Designing a minibinder against the type VI secretion system tube protein Hcp

The target is the type VI secretion system tube protein Hcp from a Gammaproteobacteria bacterium.

Target sequence: MSIFVKYGDIQGQAEDSGHKNWMKVESMEWGINRSVASDTAVRGGREVGSVTSSDIKIVRRADRATPKLVMEATLGDGTDVEIHVTQRGKGSGEETYLKYTLQNAIISGYFTAADQDQKPVEHIVISFTQFTVEFTPYDESGNPEAPEMVGFDLATNDKV

Starting minibinder: DEVRAHETNRAVVFDLRDDRGNLGQLILRAAPGARDPDDDSPERRRANRRYWRDALERMVRATRNRLLRRNSPEILAYLSQ

All structures and binding effects described here are model predictions, and experiments might show something different.

1. The first trial is R58Q. Arg58, in the binder's first helix, forms a salt bridge with target Asp55. The mutation is predicted to weaken binding greatly, and the starting design remains the parent sequence. The variant cannot be placed reliably on the target. Glutamine is neutral, so the likely cost is the loss of the charge pairing.

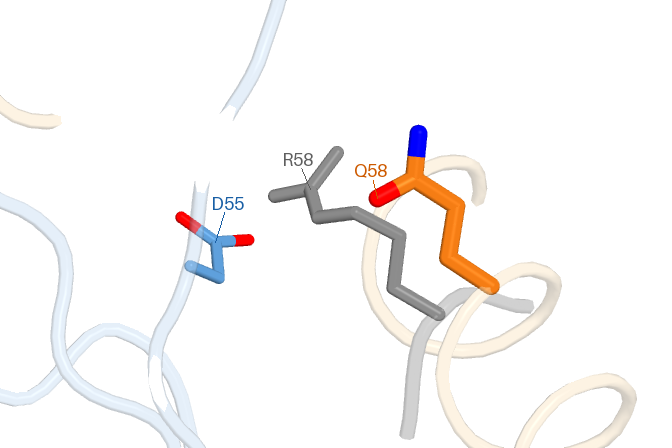
R58Q is overlaid on the parent pose near target Asp55, with the old side chain gray, the new one orange and the target blue. Throughout, dashed lines are the polar contacts of just the one model drawn; the description keeps to bonds found in a majority of the models.

2. Next comes N22K+I27M+P32K+L68E. In the binder's third strand, Asn22 grazes target Ala114 and Asp115, while Ile27 packs against Ala73, Thr74 and Tyr110 and makes backbone hydrogen bonds with Tyr110. Loop residue Pro32 rests on target Ile106, and Leu68, in the second helix, on Phe111. The variant ranks far lower and is dropped. Its binding mode is uncertain. A charge beside the Phe111 ring is a plausible liability, but no mutation can be singled out.

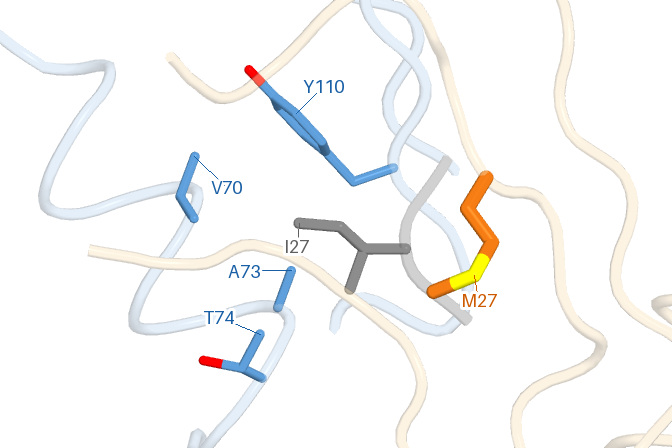
I27M is overlaid on the parent pose beside target Val70, Ala73, Thr74 and Tyr110.

3. This trial combines R10N+P32R+D54E+A62F. The binder's loop residues Arg10 and Pro32 touch target Leu75 and Ile106, respectively. In the first helix, Asp54 has no lasting contact, and Ala62 lies against target Lys57, hydrogen bonding to it through the backbone. The set is predicted to boost binding and becomes the parent sequence. Phe62 spreads over target Lys57, Ile58, Val59, His123 and Val125. Arg32 packs on target Ile106 and Thr129 and hydrogen bonds to Asn104 and to the backbones of Asn104 and Ser127. Asn10 and Glu54 make no consistent contact, and binder Leu16 loses its packing on target Phe111. Broader nonpolar coverage and new hydrogen bonds could both contribute, although their shares are unknown.

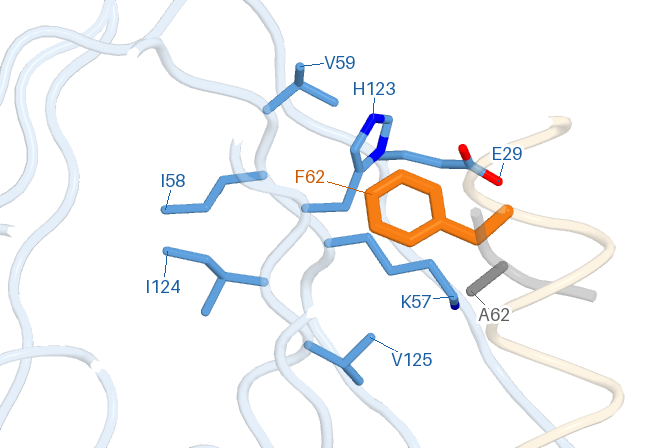
A62F is shown with target Lys57, Ile58, Val59, His123 and Val125.

4. F62Q replaces the binder ring that covers target Lys57, Ile58, Val59, His123 and Val125. The variant is predicted to bind much more weakly, so Phe62 stays. Gln62 keeps only packing and a backbone hydrogen bond with Lys57, as alanine did. This suggests that reaching the valines and histidine with a broad nonpolar surface is what makes phenylalanine useful.

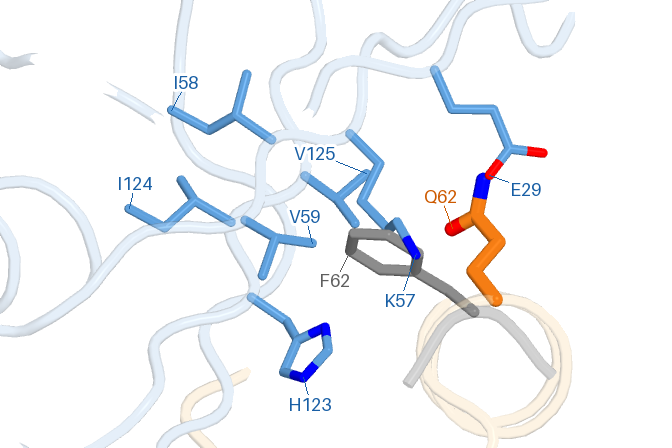
F62Q is shown among target Lys57, Ile58, Val59, His123 and Val125.

5. R29P alters the binder's third strand, where Arg29 packs on target Ser108, pairs with its backbone and hydrogen bonds to the backbone of Gly76. Predicted binding diminishes sharply, and the parent sequence is kept. No dependable pose emerges. Proline lacks an amide hydrogen and restricts the backbone, so it probably disrupts strand pairing as well as removing arginine's reach.

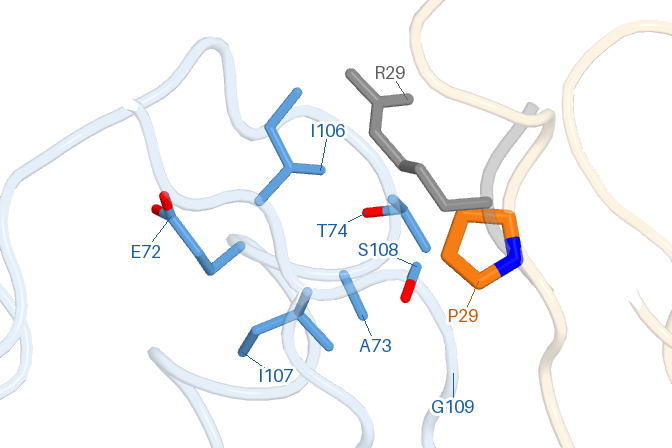
R29P is shown near target Ala73, Thr74, Ile106 and Ser108.

6. In R20S+R29G+R58K+T63A, the binder's Arg20 is a loop residue without a regular partner, and Arg29 engages target Gly76 and Ser108. In the first helix, Arg58 now only brushes target Asn33, while Thr63 packs on Phe111 and His123. The combination ranks far lower and is set aside. Gly29 retains only the backbone pairing, Ala63 keeps His123 but loses Phe111, and Arg32 loses its bond to the Asn104 backbone. Lys58 forms a salt bridge with target Asp55, binder Tyr51 gains packing on Ser108, and Ser20 skims Gln116. These gains apparently cannot offset the lost side-chain contacts.

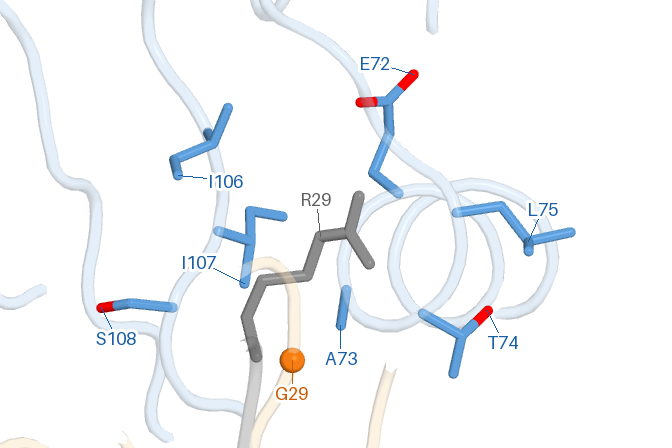
R29G is shown near target Thr74, Leu75, Ile106 and Ser108.

7. L26Y changes a residue of the binder's third strand that packs on target Phe111. The mutation is predicted to weaken binding severely, and Leu26 is retained. The model finds no convincing placement for the variant. Although aromatic rings can pack well together, the space beside Phe111 may suit a smaller aliphatic side chain better than a rigid ring with a hydroxyl group.

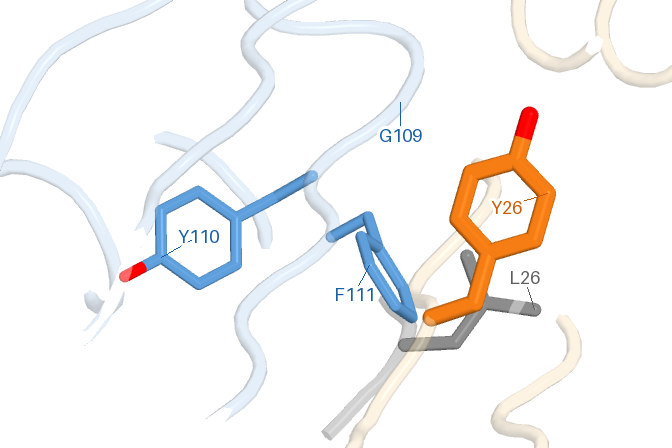
L26Y is shown with target Gly109, Tyr110 and Phe111.

8. The mutations N22E+L26F+I27G+R29G all fall in the binder's third strand. Asn22 lightly touches target Ala114, Asp115 and Gln116, and Leu26 meets Phe111. Ile27 contacts target Val70, Ala73, Thr74 and Tyr110, and Arg29 contacts Gly76 and Ser108. This variant ranks far below the parent sequence and is discarded. Its position on the target is unresolved. The glycines remove packing and may loosen the strand, though the other mutations could share the blame.

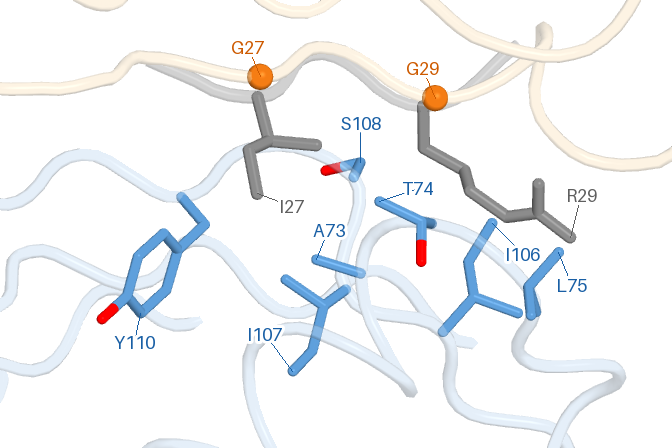
R29G and I27G are overlaid on the parent pose near target Ala73, Thr74, Ser108 and Tyr110.

9. I27K acts alone on the binder isoleucine that pairs with the backbone of target Tyr110 and packs against that residue and the helical Val70, Ala73 and Thr74. With lysine, the design is predicted to bind far more weakly, and the mutation is not kept. No trustworthy complex is obtained. A flexible, charged side chain is probably a poor fit for this largely nonpolar site between helix and strand.

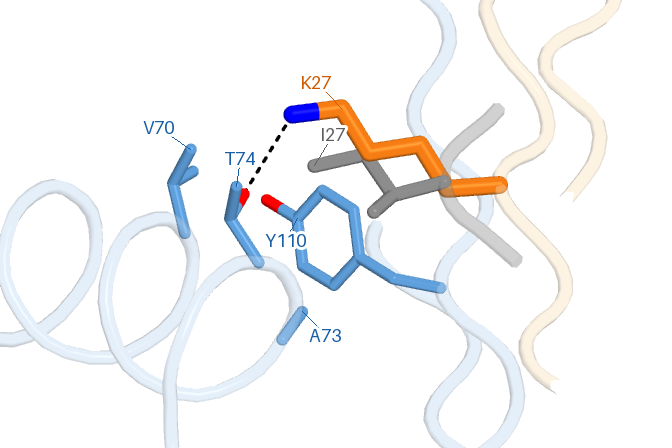
I27K is shown among target Val70, Ala73, Thr74 and Tyr110.

10. I27E places the opposite charge at the same binder position, where isoleucine meets target Val70, Ala73, Thr74 and Tyr110. It is predicted to diminish binding drastically, leaving the parent sequence unchanged. The pose is again uncertain. Since both charges fare badly, the likely problem is burying a charge while giving up isoleucine's branched, strand-favoring shape.

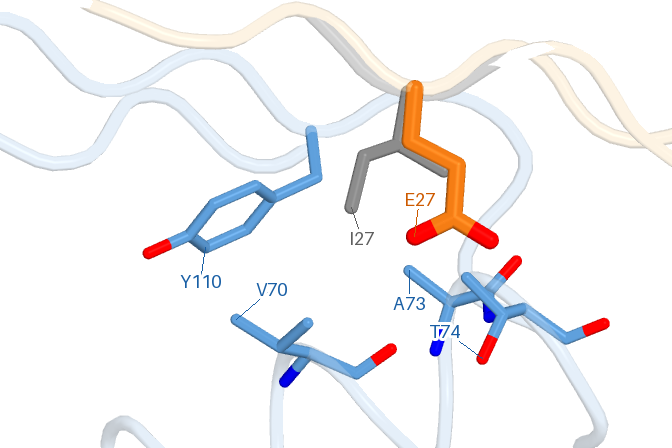
I27E is overlaid on the parent pose with target Val70, Ala73, Thr74 and Tyr110.

11. The next variant carries N22H+L23Y+R29W+F62E. Binder Asn22 skims target Ala114 to Gln116, and its strand neighbor Leu23 pairs with the Ala114 backbone. Arg29 engages target Gly76 and Ser108, and Phe62 covers the patch around Val59 and Val125. The design ranks much lower and goes no further. It has no well-defined binding mode. Tryptophan may be unable to reproduce arginine's bond to Gly76, and glutamate puts a charge on nonpolar surface, but the effects cannot be separated here.

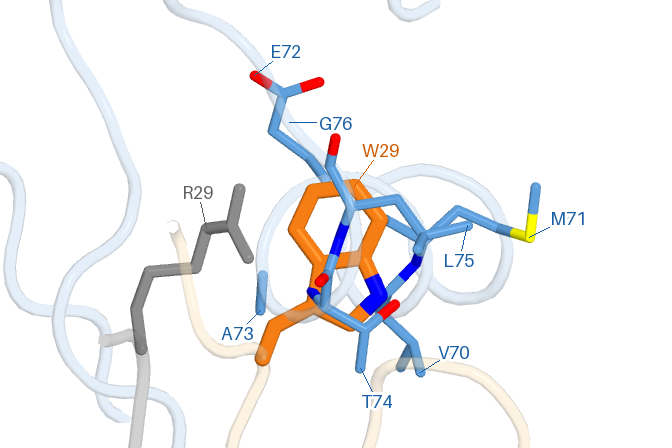
R29W is overlaid on the parent pose beside the target segment from Val70 to Gly76.

12. I27T+L28F+R29F+L68K changes three consecutive strand residues and one in the binder's second helix. Ile27 occupies the site by target Tyr110, Leu28 grazes Ser108 and Gly109, Arg29 bonds to Gly76 and Ser108, and Leu68 packs on Phe111. The set is predicted to weaken binding greatly and is not carried forward. No reliable contacts can be assigned. Threonine preserves branching but offers less nonpolar surface, and phenylalanine has no side-chain hydrogen bond donor; either could contribute, as could the other mutations.

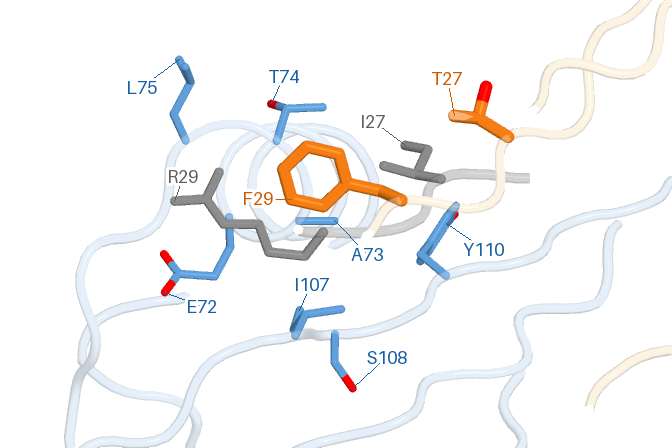
R29F and I27T are overlaid on the parent pose near target Ala73, Thr74, Ser108 and Tyr110.

13. F62E is now tested by itself, replacing the binder ring that lies on target Lys57, Ile58, Val59, His123 and Val125. The variant ranks far lower, so phenylalanine remains. The model cannot settle on a pose. Glutamate might seem a natural partner for Lys57, but this result and that of F62Q suggest that the patch chiefly rewards nonpolar coverage.

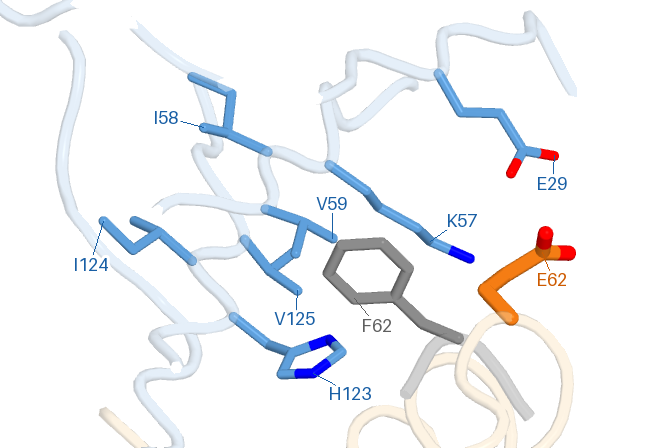
F62E is shown with target Lys57, Ile58, Val59, His123 and Val125.

14. N22D adds a negative charge in the binder's third strand, where Asn22 makes only glancing contact with target Ala114, Asp115 and Gln116. The mutation is predicted to strengthen binding, and the variant becomes the parent sequence. Asp22 merely brushes Ala114. Elsewhere, binder Arg29 gains a hydrogen bond to the backbone of target Glu72, while Phe62 loses its packing on Ile58. The local contacts do not explain the gain, which may be indirect.

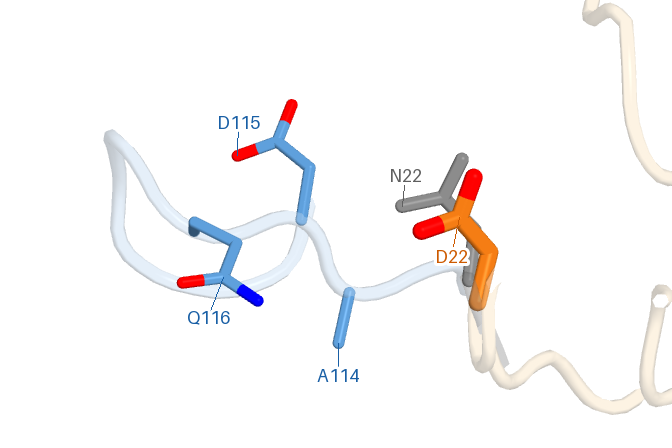
N22D is shown beside target Ala114, Asp115 and Gln116.

15. In L16M+R32K+L67W+L68F, Leu16 of the binder's second strand only grazes target Phe111. Arg32 bonds to the backbones of target Asn104 and Ser127 and packs on Ile106 and Thr129. In the second helix, Leu67 brushes target Ala113 and Leu68 rests on Phe111. Much weaker binding is predicted, and the parent sequence stands. The variant's placement is uncertain. Lysine keeps the charge but lacks arginine's broad hydrogen-bonding group, and the new rings may crowd the helix, so the cause remains open.

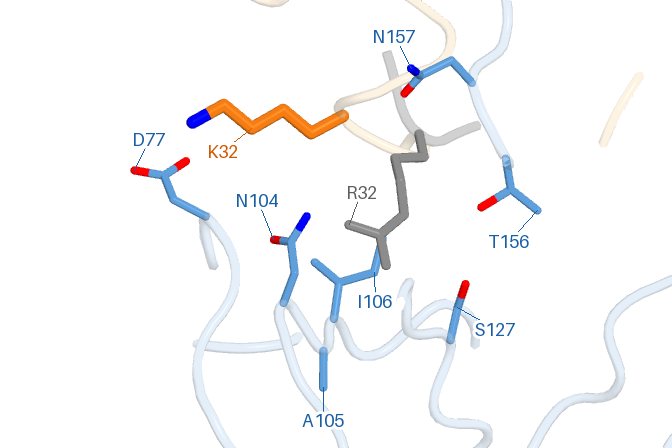
R32K is overlaid on the parent pose near target Asn104, Ile106 and Ser127.

16. The mutations in this trial are I27L+L28I+R32L+L67S. Binder Ile27 packs between the target helix and Tyr110, and Arg32 bonds to the Asn104 and Ser127 backbones. Leu28 lightly touches target Ser108 and Gly109, as Leu67 does Ala113. The combination ranks far lower and is dropped. No credible pose is found. Leucine at 32 cannot make arginine's side-chain hydrogen bonds, which is one possible cause; whether the exchange of isomers at 27 and 28 is tolerated remains unknown.

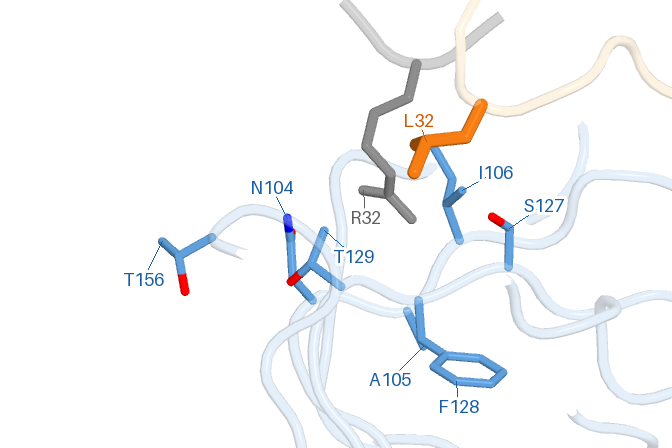
R32L is shown near target Asn104, Ile106, Ser127 and Thr129.

The best design is the one from trial 14, carrying R10N+N22D+P32R+D54E+A62F. It ranks far higher than the starting design, and its interface is predicted with confidence.

Final minibinder: DEVRAHETNNAVVFDLRDDRGDLGQLILRAARGARDPDDDSPERRRANRRYWREALERMVRFTRNRLLRRNSPEILAYLSQ

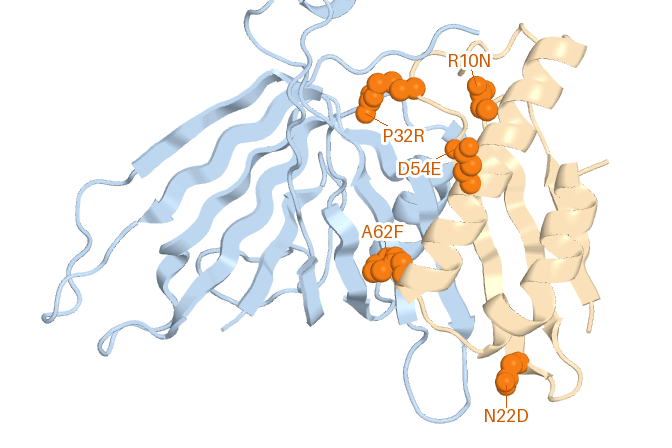
The final complex has the target in pale blue, the binder in pale orange and the side chains that differ from the start as orange spheres.

The predictions favor a binder that pairs a strand with the target, joining the backbones of binder Leu23, Gln25, Ile27 and Arg29 to target Ala114, Thr112, Tyr110 and Ser108, respectively. Nonpolar packing surrounds this pairing. Binder position 27 favors a branched hydrophobic side chain against target Val70, Ala73, Thr74 and Tyr110. Position 26 favors leucine over tyrosine against target Phe111, which binder Met59, Thr63, Asn65 and Leu68 also cover. Position 62 favors phenylalanine over target Lys57, Val59, His123 and Val125.

Beside this core, the favored design uses arginines to reach the target's backbone: Arg29 to Glu72 and Gly76, Arg35 to Gly76, and Arg32 to Asn104 and Ser127, although position 32 is never varied alone. Aspartate is preferred to asparagine at binder position 22, for no evident reason. The predictions argue against proline at 29, a charge at 27, and glutamine or glutamate at 62, and, from the starting design only, against neutralizing Arg58. Glycines in the pairing strand and charges at 68 also look unfavorable, though they appear only alongside other mutations.